Biochemist: The target is odorant binding protein 20: MFSLLVLGFLCGVSALTEEQQQIMESLHAECISQTGATEDMIVNARNGDFSEDNKLKCYMKCVFEELGVLDDDGKVDIDGILAMLPDEYKDVATTVFNKCGTQAGTDVCDAIFQTHKCYYAANSEHYFLP

The starting nanobody, numbered sequentially, is: QVQLQESGGGLVQPGGSLRLSCAASGTSFRLKPMGWYRQAPGKERELVASIFKRRLTIYAESVEGRFTISRDNVKNTLYLQMNSLKPEDTAMYYCRDLQTGSWGQGTQVTVSS

Computed backbone of the complex, before any changes:
Amino acid sequence: MFSLLVLGFLCGVSALTEEQQQIMESLHAECISQTGATEDMIVNARNGDFSEDNKLKCYMKCVFEELGVLDDDGKVDIDGILAMLPDEYKDVATTVFNKCGTQAGTDVCDAIFQTHKCYYAANSEHYFLP
Amino acid sequence: QVQLQESGGGLVQPGGSLRLSCAASGTSFRLKPMGWYRQAPGKERELVASIFKRRLTIYAESVEGRFTISRDNVKNTLYLQMNSLKPEDTAMYYCRDLQTGSWGQGTQVTVSS
């Protein structure tokens, strides 16, 4: 049972270190605070039910922004995300990230939201949202 | 060329304070997640504090309220202010670029009477 928790792509894993779990929990709390996204929206998104609510969209952006993987134009820094991943997941993640890139949207929050939907469609088994 | 260089460690009495610095060269760590770790003799390296791009900071329970992580994006320098130091804080302290996993060389902190 190998699912490593990585940033909007991979499912949370039982093998996460205490440090990784603390970071994920802290991102969750901080980005709820910044955006007002609800727990139900986030839980539903993990299961592929993506509410068209701007709070959820900006929650997804908040997570990527805090991790420093969005450039000034709001594009996802694929190399930055891959660098955080254990080597065993880089091939699977590379396939998803290269397929999806950064999706178009009406603003940065919506673009990241559409990007997350692409991630889920490409590999729902490994999709994760903190 | 050295990417990350810690400084500011030393010997201090219990209850004292130290400020650690981590200078980056060649590549800015501005706007990137950064962390301070420590390793005591015979123990695993552990996260002490981390700072993320916008607002998020995280502290180990053992240091919360006593240590403060910060950075100066103009100077490209990460800081750890350590107050109310205890003998248990004795360790080698490392800064780390959390995006790339790169480590600094470390700076020793020894808290002893």

Structural biologist: Every structure and effect on binding here comes from computation, not measurement.

Biochemist: Round one is G101D, in CDR3. What happens?

Structural biologist: The binder's Gly101 has no stable contact, and the swap is predicted to be harmless. Aspartate finds no partner either, so the starting sequence remains the working design.

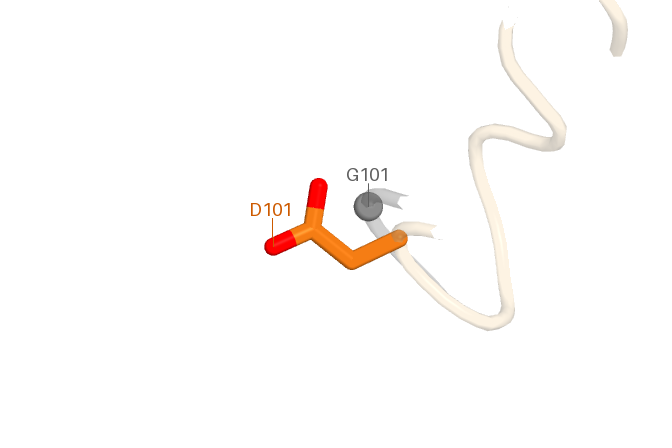
G101D, with no target residue near enough to draw; close-ups show old side chains gray, new ones orange and target residues blue. These views use one predicted model apiece and draw its polar contacts as dashes; the text follows the consensus of the predictions, so the two can differ.

Biochemist: What about R54Y with I58Q, in CDR2?

Structural biologist: The binder's Arg54 touches target Glu65 and Glu66, while Ile58 rests against target Gln22, Ile23 and Ser26. Predicted affinity falls sharply. No reliable binding mode emerges, and either swap could be responsible.

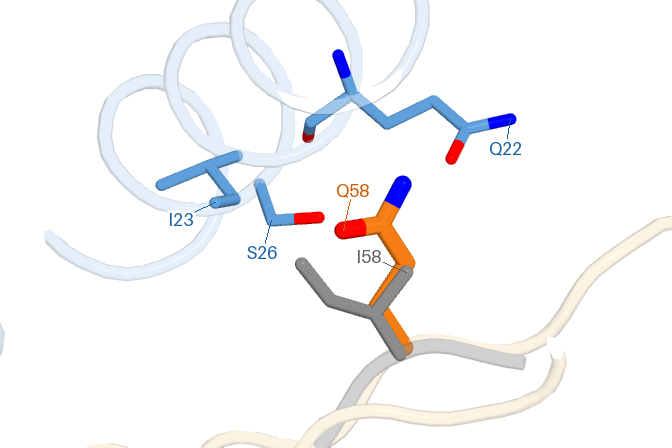
I58Q beside target Gln22, Ile23 and Ser26.

Biochemist: And R55N alone?

Structural biologist: The binder's Arg55 lies against target Gln34, its backbone hydrogen-bonding to Glu66. Computed binding goes down steeply. The complex becomes uncertain, but asparagine may lack the reach and charge for this acidic region.

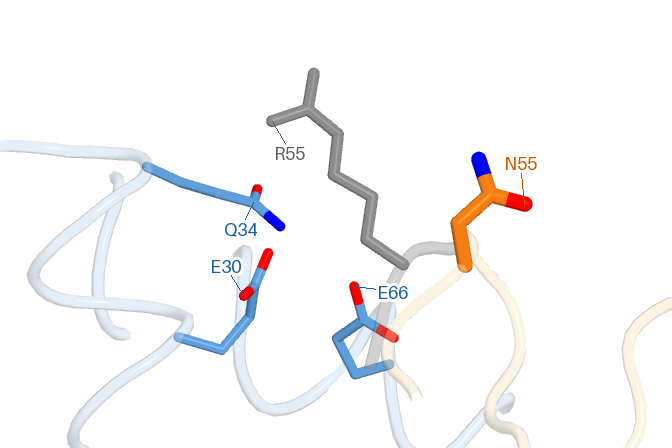
R55N with target Glu30, Gln34 and Glu66.

Biochemist: How does Y59N fare?

Structural biologist: Tyr59, in CDR2, only grazes target Gln22. The swap is predicted to be very harmful, leaving no dependable placement. So slight a contact doesn't explain that.

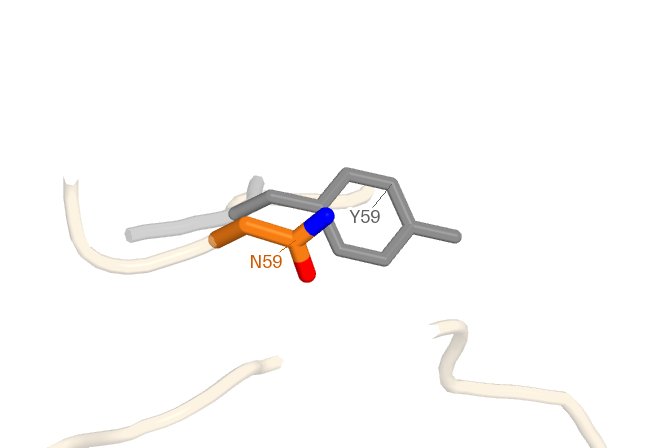
Y59N, with no target residue near enough to draw.

Biochemist: What does L56R do?

Structural biologist: The binder's Leu56 nestles against Ser26, Leu27 and Glu30 on a target helix, with a backbone hydrogen bond to Glu66. Arginine is computed to be strongly unfavorable. Its contacts can't be assigned, but a long, charged side chain probably suits this partly nonpolar spot poorly.

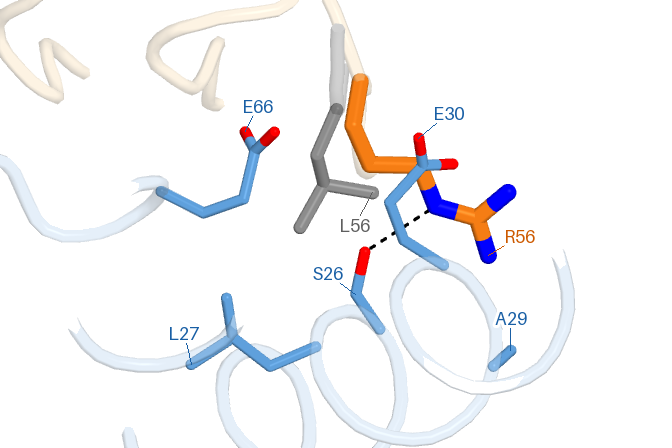
L56R among target Ser26, Leu27, Glu30 and Glu66.

Biochemist: And L56N?

Structural biologist: That replaces the same helix-facing leucine, and predicted affinity again falls a long way. No trustworthy arrangement appears. Asparagine is close to leucine in size, which suggests hydrophobic character matters here.

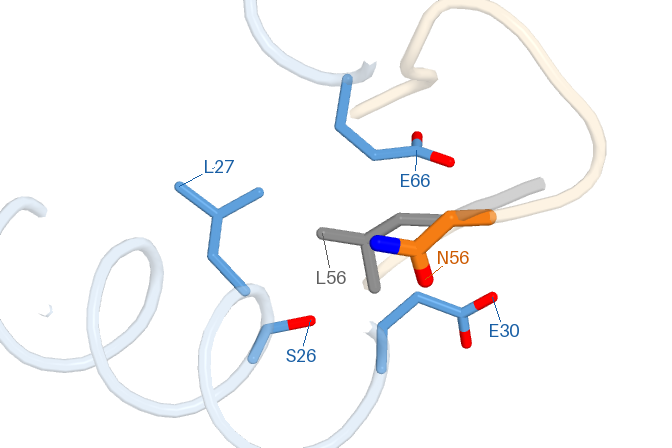
L56N near target Ser26, Leu27, Glu30 and Glu66.

Biochemist: What comes of K53S?

Structural biologist: Lys53, in CDR2, forms a salt bridge with target Glu65 and touches Glu66 and Gly68. Serine is predicted to boost binding and joins the working design. It keeps a backbone-to-backbone hydrogen bond with target Glu66 and adds side-chain bonds to the backbones of Glu66 and Gly68. A small residue may fit better here, and binder Arg54 takes over the salt bridge.

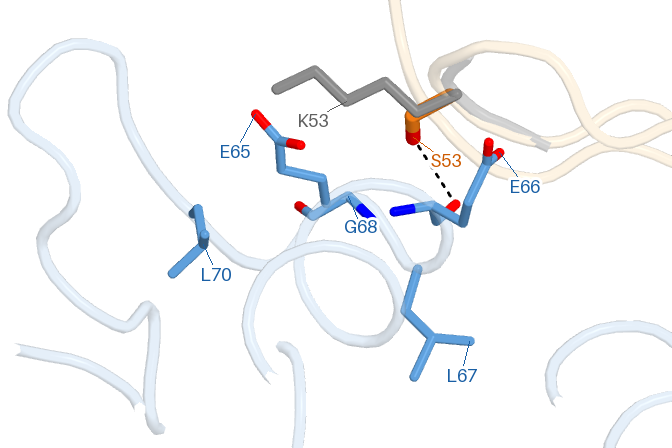
K53S beside target Glu65, Glu66 and Gly68.

Biochemist: How about P33R, R54A, L56D and I58N together?

Structural biologist: Pro33, in CDR1, touches target Leu67; binder Arg54 engages target Glu65 and Glu66, and the other two line the helix around target Ser26. Computed binding goes down drastically, with no convincing complex. Aspartate near target Glu30 could be repelled, though no swap is isolated.

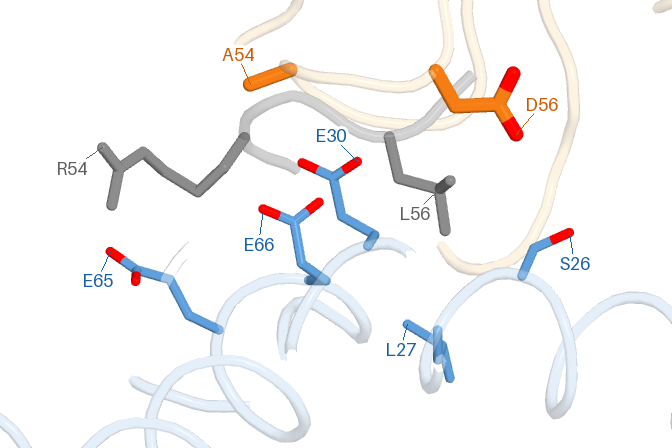
L56D and R54A with target Leu27, Glu30, Glu65 and Glu66.

Biochemist: And L56P?

Structural biologist: The binder's Leu56 now contacts target Ser26, Leu27, Glu30 and Glu66. Proline is predicted to diminish binding severely. The geometry is unresolved, but proline has no amide hydrogen, so it may break the backbone bond to Glu66 and distort the loop.

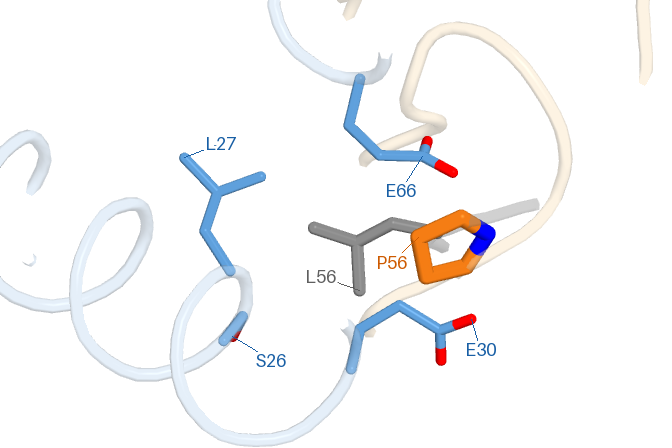
L56P near target Ser26, Leu27, Glu30 and Glu66.

Biochemist: Round ten pairs L31K with S53A. What follows?

Structural biologist: The binder's Leu31 skims target Gly68, and its Ser53 bonds to the target backbone. Predicted affinity rises, so both swaps enter the working design. Lys31 forms a salt bridge with target Asp72, while Ala53 keeps the backbone bond to target Glu66 but loses the hydroxyl's bonds. The charge pair may drive the gain, though the two effects can't be separated.

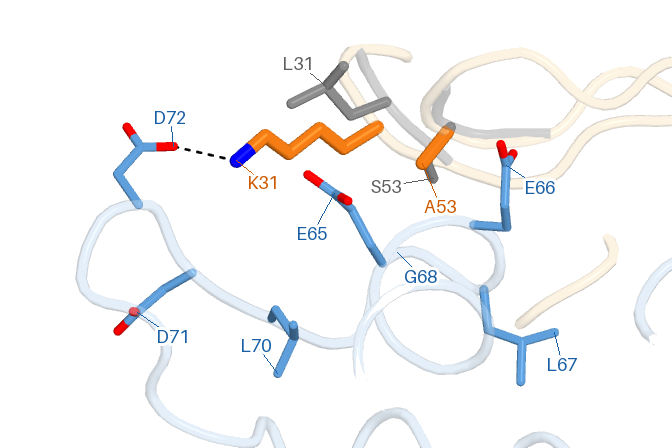
S53A and L31K with target Glu66, Gly68 and Asp72.

Biochemist: What about R55G?

Structural biologist: The binder's Arg55 still meets target Gln34 and Glu66. Glycine is computed to be highly unfavorable. It hardly reaches Glu66, and binder Leu56 also loses its backbone bond to that residue, perhaps because the loop becomes too flexible.

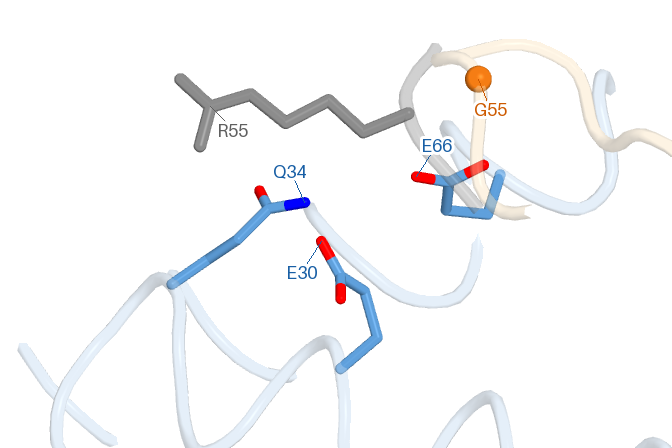
R55G beside target Glu30, Gln34 and Glu66.

Biochemist: And R30S, in CDR1?

Structural biologist: The binder's Arg30 has a salt bridge to target Asp72. Computed binding stays about level, and the working design is unchanged. Serine gives up the bridge, which may be dispensable because binder Lys31 also pairs with that aspartate.

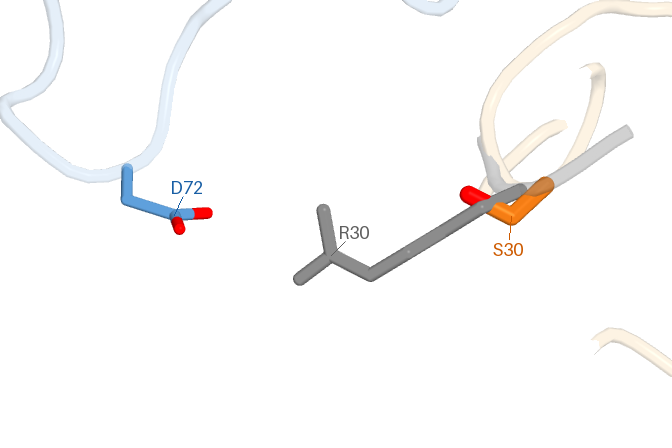
R30S with target Asp72.

Biochemist: What do L98F and Q99N do?

Structural biologist: In CDR3, Leu98 brushes target Met84, and Gln99 sits against target Gly80 and Met84. The pair is predicted to diminish binding. Phe98 leans on Met84 and Asn99 hydrogen-bonds to the backbone of target Leu67, so the new contacts don't readily explain the loss.

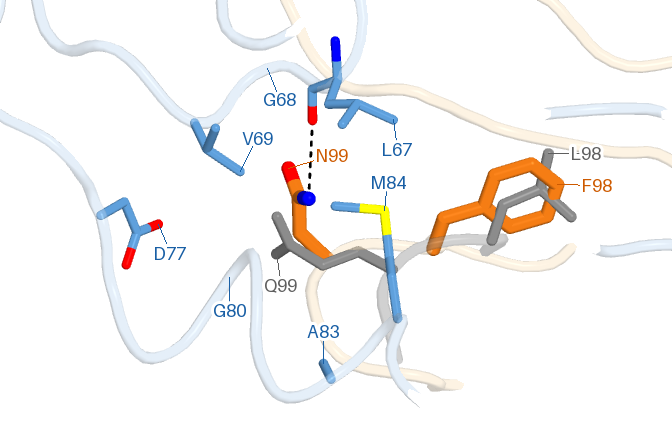
Q99N and L98F near target Leu67, Gly80 and Met84.

Biochemist: How do R54W, R55E, L56F and Y59W fare?

Structural biologist: Binder residues 54 to 56 each bond through their backbone to target Glu66, while Tyr59 grazes target Gln22. Predicted affinity falls steeply. Trp54 keeps its bond, Phe56 touches the helix without one, Glu55 loses steady contact, and Trp59 stays peripheral. A weakened grip on Glu66 and added negative charge are plausible causes.

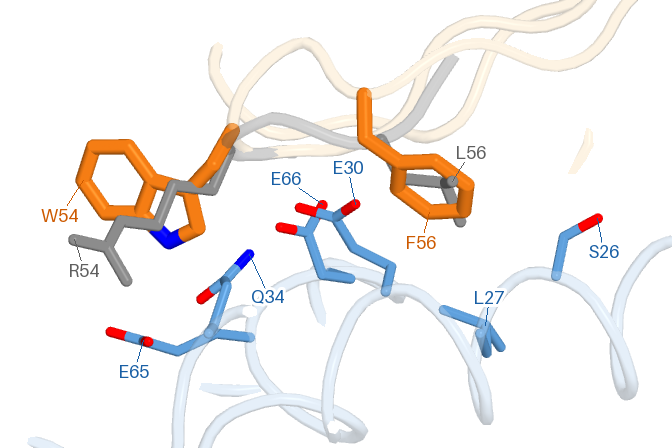
L56F and R54W with target Leu27, Glu30, Glu65 and Glu66.

Biochemist: And F29V, P33V, Q99N and G101D?

Structural biologist: The binder's Phe29 and Gly101 have no lasting contacts; Pro33 meets target Leu67, and Gln99 target Gly80 and Met84. Computed binding goes up, and all four join the working design. Val33 touches both Leu67 and Met84, while Asn99 bonds to Leu67's backbone and contacts Met84. Val29 stays clear, and Asp101 just reaches target Ala83. Better hydrophobic packing may help, but no single swap earns the credit.

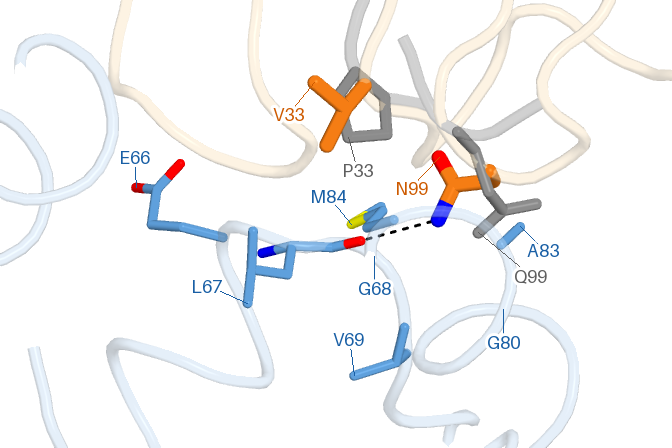
Q99N and P33V beside target Leu67, Gly80 and Met84.

Biochemist: What happens with R55Y and D101E?

Structural biologist: The binder's Arg55 now has a salt bridge to target Glu30, and Asp101 skims target Ala83. The pair is predicted to be harmful. Tyr55 retains target Gln34 and Glu66 but loses the bridge. Glu101 pairs with target Lys90, yet also approaches the like-charged Asp87. The lost bridge or that repulsion could be responsible.

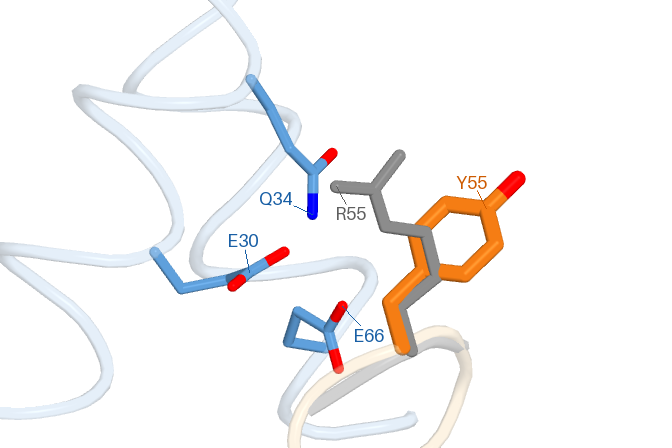
R55Y with target Glu30, Gln34 and Glu66.

Biochemist: What about F52Y, Y59E, R96S and L98Y?

Structural biologist: The binder's Phe52 lies against target Ile23, Leu27 and Glu66. Tyr59's backbone bonds to target Gln22, Arg96 pairs with target Glu19, and Leu98 makes only glancing contacts. The set is computed to be very unfavorable. The Gln22 bond and Glu19 bridge disappear, Tyr52 trades target Leu27 for Leu67, and Tyr98 meets target Leu4. The lost polar links may contribute.

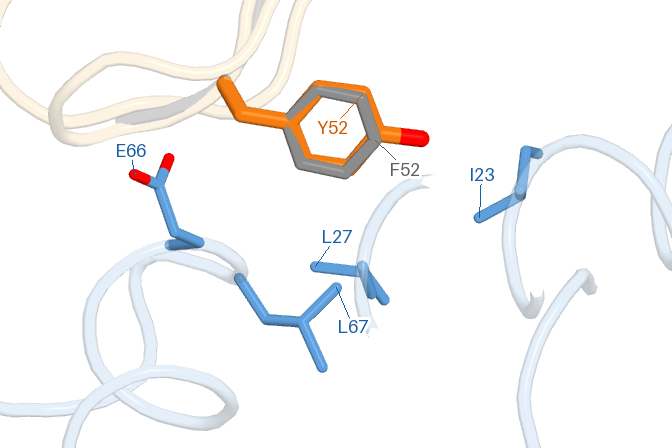
F52Y among target Ile23, Leu27, Glu66 and Leu67.

Biochemist: And F52W alone?

Structural biologist: The binder's Phe52 starts with those same neighbors, and predicted affinity falls sharply. Tryptophan additionally reaches target Leu67 and Met84, while binder Asn99 loses its Met84 contact. The larger ring probably crowds the site despite touching more of it.

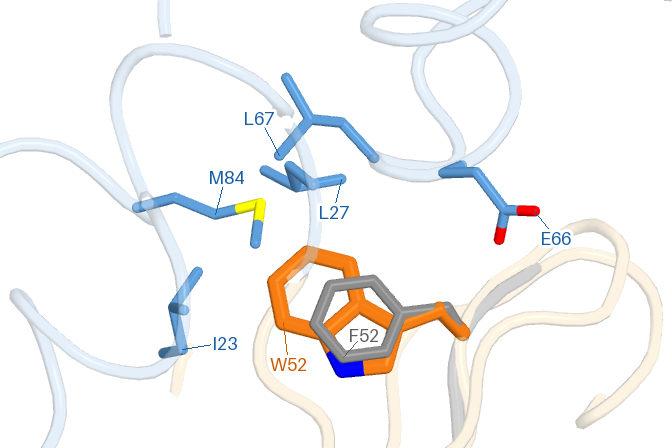
F52W with target Ile23, Leu27, Leu67 and Met84.

Biochemist: Which design comes out best overall?

Structural biologist: The one from round fifteen, carrying F29V, L31K, P33V, K53A, Q99N and G101D. Its predicted binding is far better than the starting nanobody's, with a confidently modelled interface: QVQLQESGGGLVQPGGSLRLSCAASGTSVRKKVMGWYRQAPGKERELVASIFARRLTIYAESVEGRFTISRDNVKNTLYLQMNSLKPEDTAMYYCRDLNTDSWGQGTQVTVSS

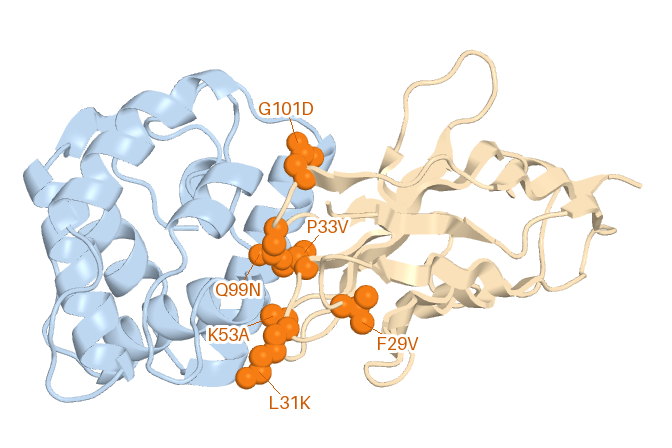
The final complex, with the target pale blue, the binder pale orange and changed side chains as orange spheres.

Biochemist: So what does this target want from a binder?

Structural biologist: The predictions favor a CDR2 whose backbone, from 53 to 56, grips target Glu66. That goes with a small residue at 53, arginine at 55 beside target Glu30 and Gln34, and Phe52 and Leu56 against the helix bearing target Ile23 and Leu27. The binder's Arg54 and Ile58 also contact the target, though neither is changed alone, and Tyr59 seems worth keeping for unclear reasons.

Around that core, the favored design sets Lys31 and Arg96 opposite target Asp72 and Glu19, and Val33 and Asn99 against target Leu67 and Met84, although that evidence comes from combined swaps. The predictions argue against tryptophan at 52, polar residues or proline at 56, and giving up the arginine at 55.